The target is small ribosomal subunit protein bS6.

Target sequence: MNNYELMVIYTPILSNDEFKAATKNLKKFITDNGGEIVGDNPWGLKSFAYPIDKKTTGLYYVLEFKAAPSFNSKLQIQMSRDESIMRTLLTALDKHAVAYNARKRNGESTNVKSNSLTENTEA

Starting nanobody, numbered sequentially rather than by an antibody scheme: EVQLLESGGGEVQPGGSLRLSCAASGFPISNYILSWYRQAPGKQREWVSTILLLAGTLYAESVKGRFTISRDNAKNTLYLQMSSLRAEDTAVYYCAAPGFSRTFRDFGEFDGDAYWGQGTLVTVKP

Co-folded model of the target and the binder:
């Protein structure tokens, strides 16, 4: 079991109900395949640095989950079949990133005081 | 117009410290996974560090414990604090925001177009 952060950008033309249904279906696919949802972040509408499919915005969904590495290819196929998904990015987390995300979800301090580099950060 | 501008490079003695900055314009950095890469003369560009959307951090083994990535969303700026610098850290350092594709990516790799800065040179004296 590895920890992952998944970013999914859905087309901005989805209604709020459609966005909620899409994210629910994605979580269900993960749990049906032995994964565990750790954190669920429906950020909603956000701007892009550059146009994607002639759009300057998209609906962001940022998800932390645990799954076997063998699941990754199955997830890729599932997401590639969803016409409402514009972009995805799956990133493996190490134990430090997992701990940081857990502290942030719990409302704990996220400032790392190792080198005074985090002044005025919003993490 | 989207721009990434690195600064803070220079010459430093072994064991020294530098802080690199990457000022972003044209987009809010909080919406992006942001990374530092470096390229030594005659070598391929290599990944150094990434700050994730939820602000967790990842590091290459060669820099773990010595480098710290961070961001300041109010200043729209990414940082790399480098300490205990060694000769092998000599390189041009680049910040990058990912290009994304519909193609599924493994383990922090980017596919498609990415925005890159012009780079800032770090030289660790012999």
């Amino acid at each position: 079991m590895n920890n992952y952060e998944l970013m999914v950008i859905y087309t901005p033309i989805l209604s709020n109900d459609e966005f909620k249904a899409a994210t629910k279906n994605l979580k269900k696919f993960i749990t049906d395949n032995g994964g565990e949802i750790v954190g669920d972040n429906p950020w909603g509408l956000k701007s892009f640095a550059y146009p994607i499919d002639k759009k300057t915005t998209g609906l962001y969904y940022v998800l932390e989950f645990k799954a076997a590495p063998s699941f990754n290819s199955k997830l890729q196929i599932q997401m590639s079949r969803d016409e409402s998904i514009m972009r995805t990015l799956l990133t493996a987390l190490d134990k430090h990133a997992v701990a940081y995300n857990a502290r942030k979800r719990n409302g704990e301090s996220t400032n790392v005081k190792s080198n005074s580099l985090t002044e005025n950060t919003e993490a | 117009e989207v721009q990434l501008l690195e600064s803070g490079g220079g010459e430093v003695q072994p064991g020294g410290s530098l802080r690199l900055s990457c000022a972003a314009s044209g987009f809010p950095i909080s919406n992006y996974i942001l990374s530092w890469y470096r390229q030594a003369p005659g070598k391929q560009r290599e990944w150094v560090s990434t700050i994730l959307l939820l602000a967790g951090t990842l590091y290459a083994e060669s820099v773990k414990g010595r480098f710290t990535i961070s961001r300041d969303n109010a200043k729209n700026t990414l940082y790399l604090q480098m300490s205990s610098l060694r000769a092998e850290d000599t390189a041009v350092y680049y910040c990058a925001a990912p290009g994304f594709s519909r193609t599924f990516r493994d383990f922090g790799e980017f596919d498609g177009d990415a925005y890159w800065g012009q780079g800032t040179l770090v030289t660790v004296k012999p």

Every structure here, and every verdict that binding rises, falls or holds, is computed rather than measured.

## Variant 1: A55W

Q: The starting nanobody is the first template, the design to beat. Its CDR2 residue A55 rests against target Y100. Is the A55W variant predicted to be a stronger binder or a weaker one?

A: A far weaker one in the prediction, so the template stays. No reliable binding arrangement emerges. Tryptophan is probably too large for the space alanine occupies beside the target helix.

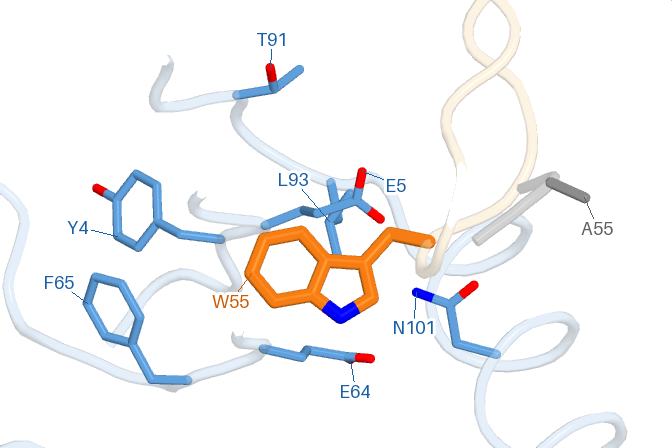
A55W laid onto the template's pose, with the old side chain gray, the new one orange and target residues, including E5, E64, L93 and N101, blue. In every panel, a dashed line is a polar contact in that particular model; the discussion ignores those that don't recur across predictions.

## Variant 2: F104P

Q: In CDR3, F104 lies against target Q76, M79 and L90, and its backbone hydrogen-bonds to Q76. Is F104P tolerated without loss of predicted affinity?

A: Yes, computed affinity is about unchanged, and the template is kept. Proline makes no lasting target contact, while binder V2 and Y32 lose packing around target A49. The contacts do not explain why these losses cost so little.

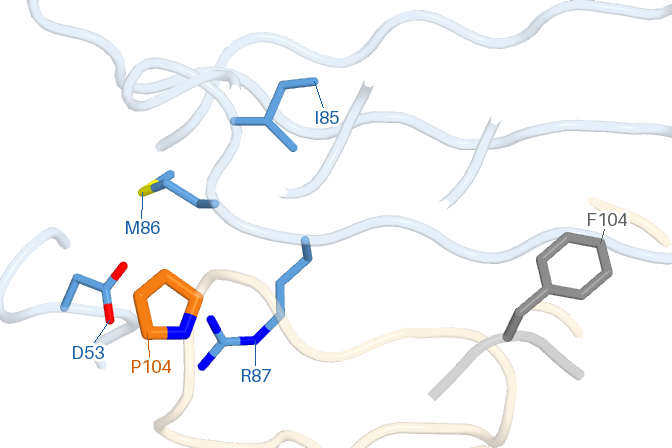
F104P, with the template laid onto the new pose, near target D53, I85, M86 and R87.

## Variant 3: F104S

Q: F104S exchanges the same ring, which meets target Q76, M79 and L90, for a small polar group. Does it compromise modelled recognition?

A: No, predicted recognition is essentially unaffected, and the template stands. Serine only grazes target Q76, L89 and L90. Binder N31 gains contact with target Y60, while binder R105 leaves target L89. The ring appears dispensable in this template.

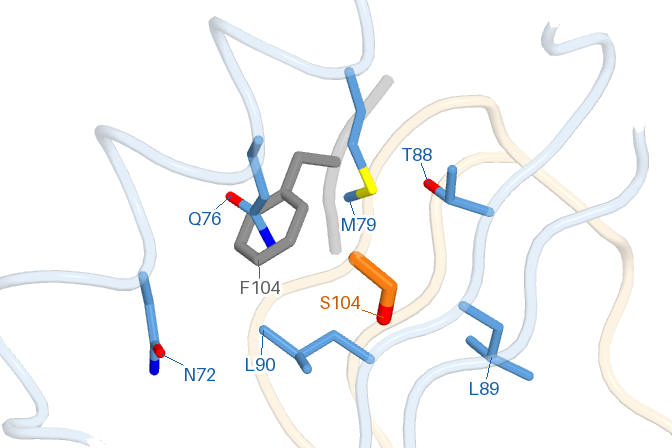
F104S among target N72, Q76, M79, T88, L89 and L90.

## Variant 4: T57E

Q: T57 in CDR2 lightly brushes target D94 and A97. If the T57E variant were built, would it be expected to beat the template at binding?

A: Probably not; it is predicted to fall short and is set aside. Its placement on the target is uncertain. One plausible cause is repulsion between the new glutamate and target D94, both negatively charged.

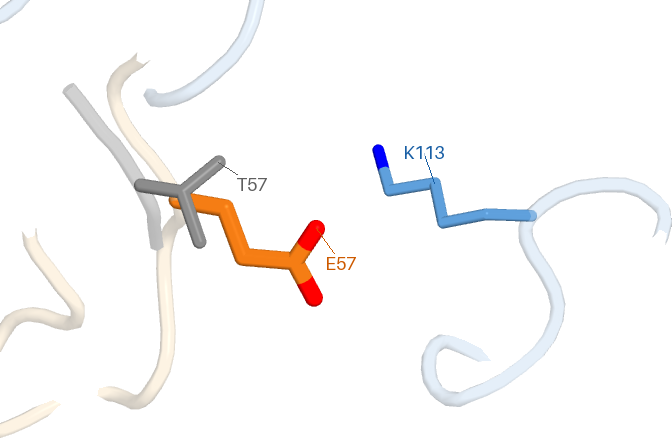
T57E shown with target K113.

## Variant 5: L54Y

Q: L54 in CDR2 nestles among target E5, W43, V62 and N101. Does L54Y give a stronger or a weaker predicted binder than the template?

A: A much weaker one, by computation, so leucine stays. The variant settles into no trustworthy pose. Leucine sits where the target's strands meet a helix, and tyrosine's longer, rigid ring may not fit that recess.

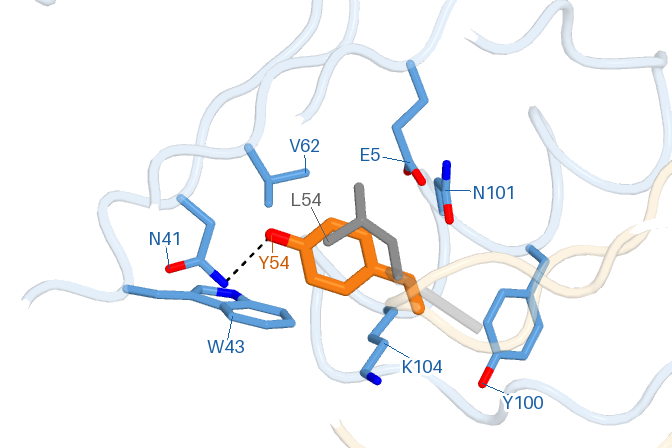
L54Y amid target E5, N41, W43, V62, Y100, N101 and K104.

## Variant 6: T103V

Q: T103 in CDR3 makes only glancing contact with target Q76. Can the nanobody take T103V without losing predicted affinity?

A: Yes, modelled affinity holds about level, and the template is unchanged. Valine skims Q76 just as lightly, and binder Y115 loses its contact with target A49. Valine has threonine's shape without the hydroxyl, which suggests that this group contributes little here.

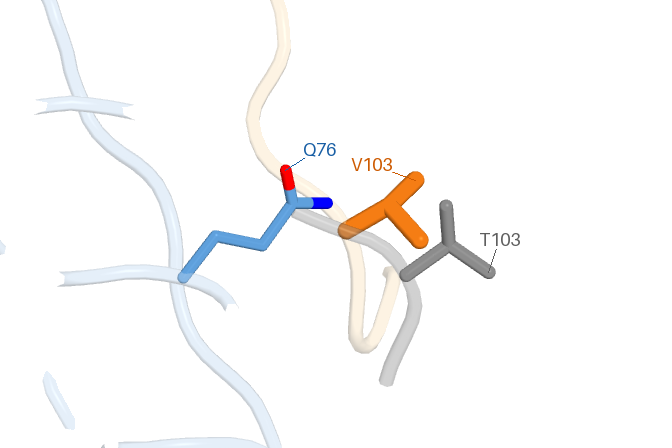
T103V beside target Q76.

## Variant 7: F104T

Q: F104T puts a small, branched side chain where the CDR3 phenylalanine contacts target Q76, M79 and L90. Is recognition predicted to suffer?

A: No, computed recognition is much the same, and the template is retained. Threonine finds no steady partner. Binder Y32 and Y115 lose packing around target A49, while binder T57 picks up target A123. As with proline and serine, the result implies that this template depends little on the side chain at 104.

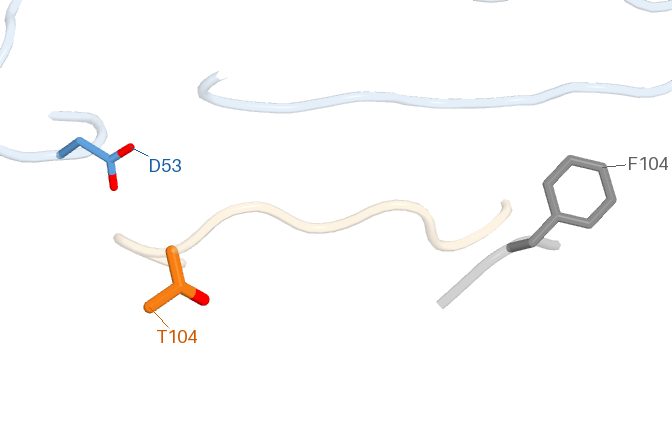
F104T, with the template laid onto the new pose, near target D53.

## Variant 8: G99A

Q: G99 in CDR3 just reaches target Y50. Assuming the G99A variant were made, would it be expected to outbind the template?

A: Probably not; the two are predicted to be even, so glycine remains. Alanine has no persistent target contact, and binder Y115 no longer rests on target A49. The loop seems to accommodate a methyl group without gaining anything from it.

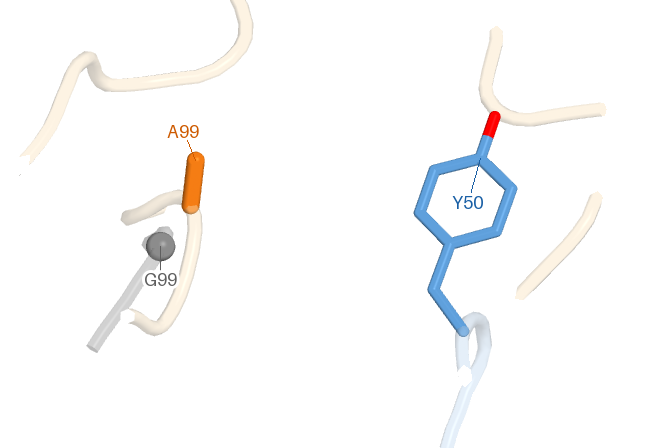
G99A shown with target Y50.

## Variant 9: R105F

Q: R105 in CDR3 leans on target L89. Which better describes the R105F variant in the prediction: a stronger binder than the template, or a weaker one?

A: A stronger predicted binder, and it becomes the template. F105 lies against target L89 and T91 and forms a backbone-to-backbone hydrogen bond with target L90. Elsewhere, the backbone of binder L54 gains a hydrogen bond to target E5, while binder Y32 leaves target F48 and A49 and binder F100 leaves target M7. A nonpolar ring probably suits the surface around L89 better than a flexible, charged arginine, and may help align CDR3 with the target strand.

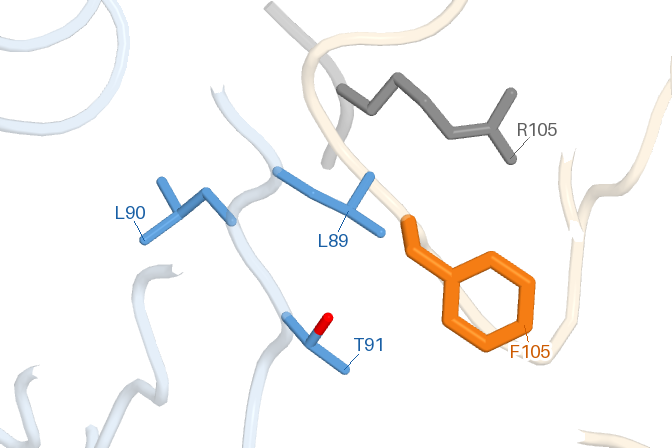
R105F, with the earlier binder laid onto the new pose, beside target L89, L90 and T91.

## Variant 10: F100Q

Q: In the template, now carrying R105F, CDR3 residue F100 sits against target Y50, I52 and R87. Is F100Q tolerated without loss of computed affinity?

A: No, predicted affinity drops, and phenylalanine is kept. Glutamine holds on to Y50 alone. Binder Y32 also reaches target Y50, and the backbones of binder G99 and S101 hydrogen-bond to target R87, but these gains do not compensate. A polar amide is likely a poor substitute for a ring against I52 and the hydrocarbon stem of R87.

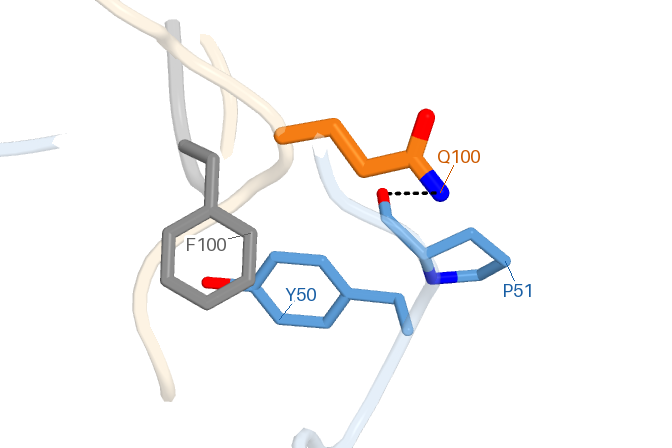
F100Q, with the template laid onto the new pose, near target Y50 and P51.

## Variant 11: L54G

Q: Binder L54 contacts target E5, W43, V62 and N101, and its backbone now hydrogen-bonds to E5. Does L54G compromise predicted recognition?

A: Yes, modelled recognition is severely compromised, and the replacement is dropped. The variant cannot be placed with confidence. Glycine presumably empties the recess and loosens CDR2. Together with the tyrosine result, this points to a need for a close fit.

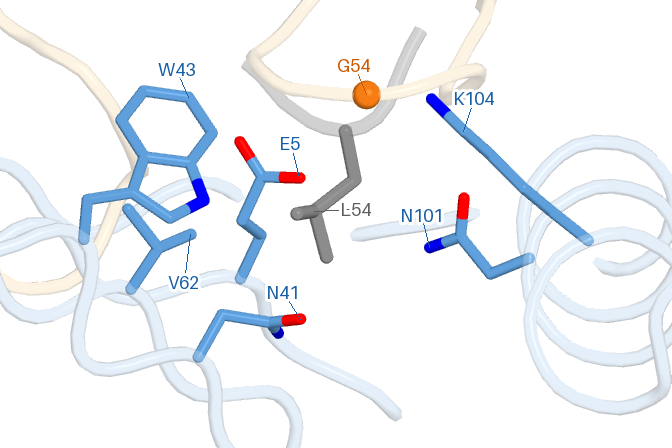
L54G laid onto the template's pose, among target E5, N41, W43, V62, N101 and K104.

## Variant 12: G56I

Q: G56 in CDR2 lies just within reach of target A97, Y100 and N101. Were the G56I variant built, would it be expected to bind better than the template?

A: Probably not; it is predicted to fall far short, so the template stays. No dependable complex is found. Isoleucine may collide with the target helix, or the CDR2 turn may need backbone angles that glycine adopts easily and a branched residue resists.

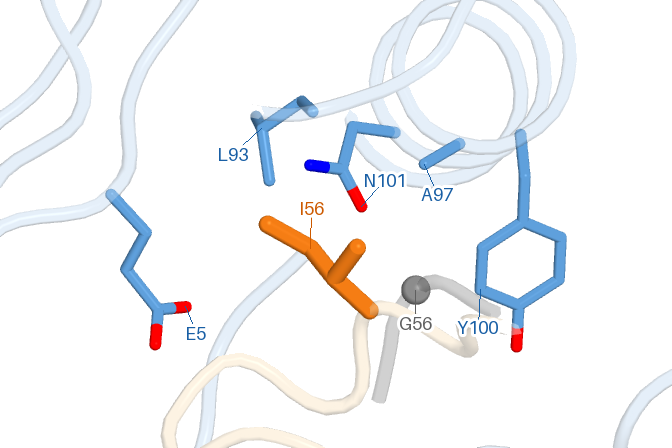
G56I with target E5, L93, A97, Y100 and N101.

## Variant 13: S30N

Q: S30 in CDR1 has only marginal contact with target W43. Is the S30N variant modelled as a stronger binder than the template, or a weaker one?

A: Neither; it is predicted to bind about equally and is not carried forward. Asparagine remains at the fringe of W43. Exchanging small polar residues at the rim of the interface probably changes little that matters.

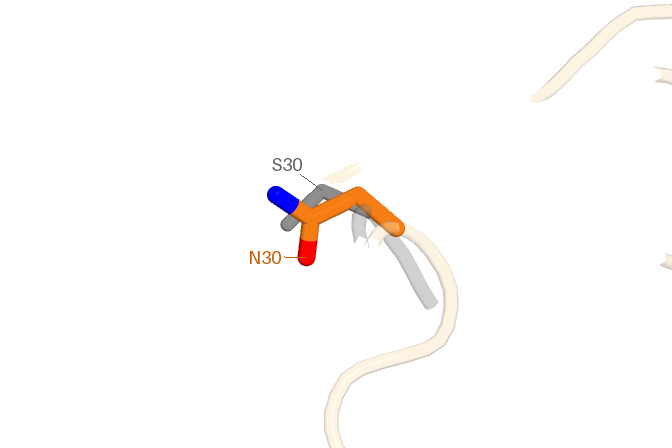
S30N, with no target residue close enough to be drawn.

## Variant 14: L53S

Q: L53 in CDR2 presses against target M7, W43 and V62, while its backbone hydrogen-bonds to target E5. Does predicted affinity survive L53S?

A: No, computed affinity falls sharply, and leucine is retained. The pose is too uncertain for new contacts to be read. Serine is probably too short and polar to cover this hydrophobic patch on the target's sheet.

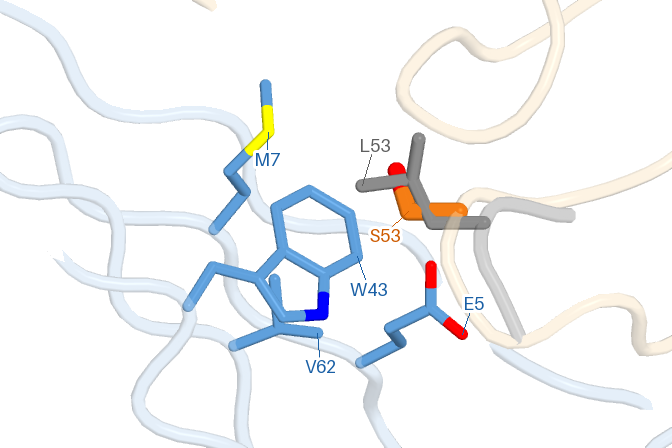
L53S with target E5, M7, W43 and V62.

## Variant 15: L53P

Q: L53P puts proline in place of the same leucine, with its packing against target M7, W43 and V62 and its backbone bond to E5. Is modelled recognition impaired?

A: Yes, predicted recognition is badly impaired, and the template stands. Again no convincing pose appears. Like serine, proline lacks leucine's reach, which may be the shared problem. It also restricts the backbone and has no amide hydrogen to offer target E5.

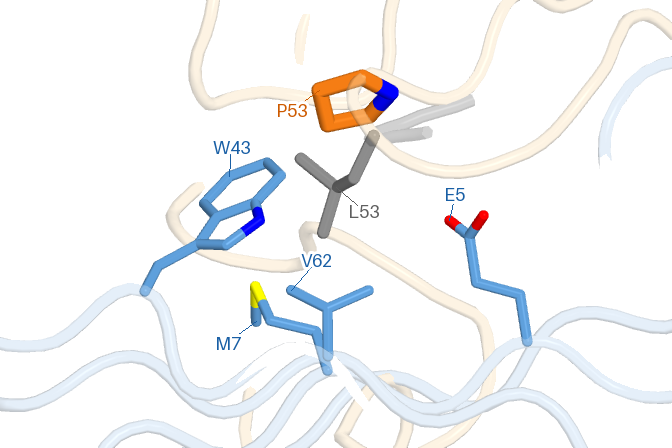
L53P laid onto the template's pose, facing target E5, M7, W43 and V62.

## Variant 16: L54K

Q: L54K brings a positive charge to the CDR2 position that touches target E5, W43, V62 and N101. If built, would this variant be expected to surpass the template?

A: Probably not; its predicted binding is far weaker, so L54 stays. With no reliable pose, there is no evidence of a salt bridge to E5. Burying a charge beside W43 and V62 is likely costly. Tyrosine, glycine and lysine together suggest that this site prefers a medium-sized nonpolar side chain.

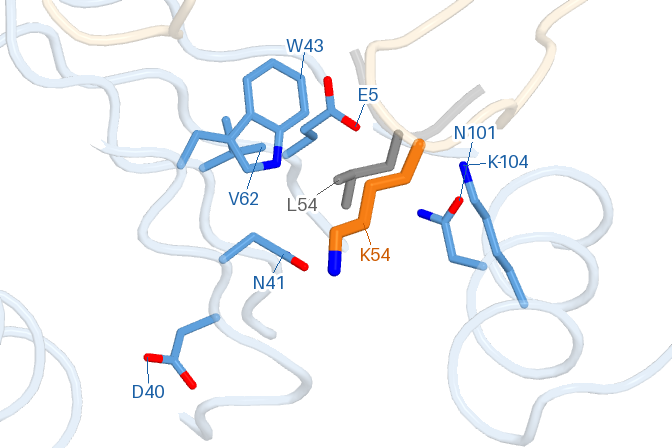
L54K laid onto the template's pose, among target residues including E5, D40, W43, V62 and N101.

## Variant 17: R102S

Q: In the current template, CDR3 residue R102 only skims target T88 and L89. Does R102S make a stronger predicted binder or a weaker one?

A: A far stronger one in the prediction, and it becomes the template. Serine itself merely brushes target R87, T88 and L89. Further along the loop, F105 gains a backbone-to-backbone hydrogen bond with target A92, and binder F107 settles against target A92 and D94. Packing is lost between binder L54 and target E5, and between F105 and target L89. The benefit seems indirect: removing a long, positive side chain near target R87 may let CDR3 lie more closely along the strand.

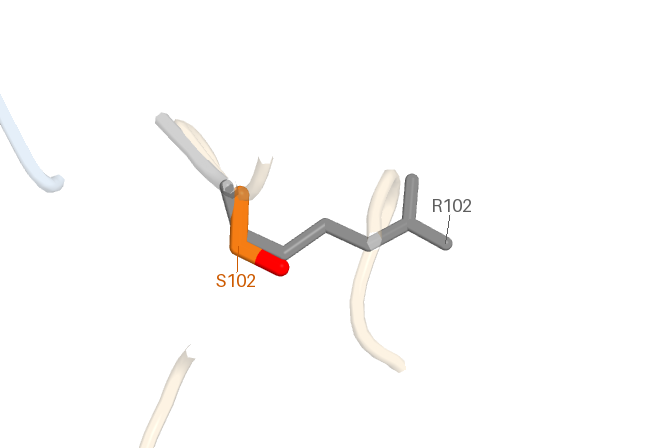
R102S, with no target residue near enough to be shown.

## What the target wants

The best design overall carries R105F and R102S: EVQLLESGGGEVQPGGSLRLSCAASGFPISNYILSWYRQAPGKQREWVSTILLLAGTLYAESVKGRFTISRDNAKNTLYLQMSSLRAEDTAVYYCAAPGFSSTFFDFGEFDGDAYWGQGTLVTVKP

It is predicted to bind far better than the starting nanobody, although its modelled interface is only moderately certain.

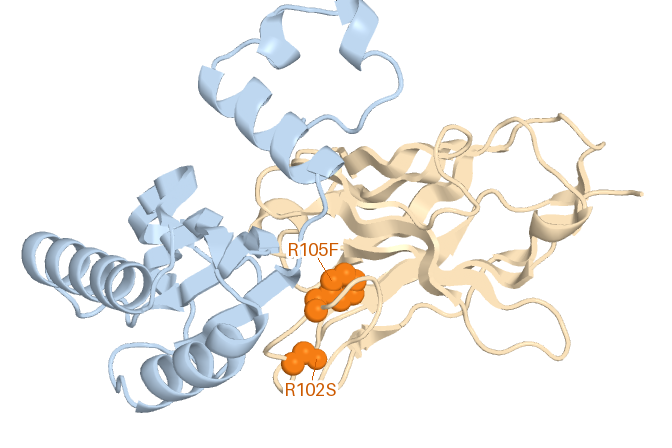
The whole final complex, with the target pale blue, the binder pale orange and the side chains from R102S and R105F as orange spheres.

The predictions favor a closely fitting CDR2. Leucines at binder positions 53 and 54 together cover target M7, N41, W43 and V62, and their backbones hydrogen-bond to target E5. Next to the target helix bearing Y100, the small binder residues A55 and G56 are preferred over the bulky alternatives tried.

In CDR3, the predictions favor phenylalanine at 100, against target I52, and at 105, against target T91, with serine rather than arginine at 102. That serine is tested only alongside F105. In this combination the loop pairs its backbone with target L90 and A92, and binder F107 rests on target A92, L93 and D94. Binder positions 30, 99, 103 and 104 accept the replacements tried, though only in earlier templates.

The changes to avoid, by these predictions, are serine or proline at binder position 53, an aromatic ring, a positive charge or no side chain at 54, bulk at 55 or 56, an acidic residue at 57, and a polar amide in place of the ring at 100.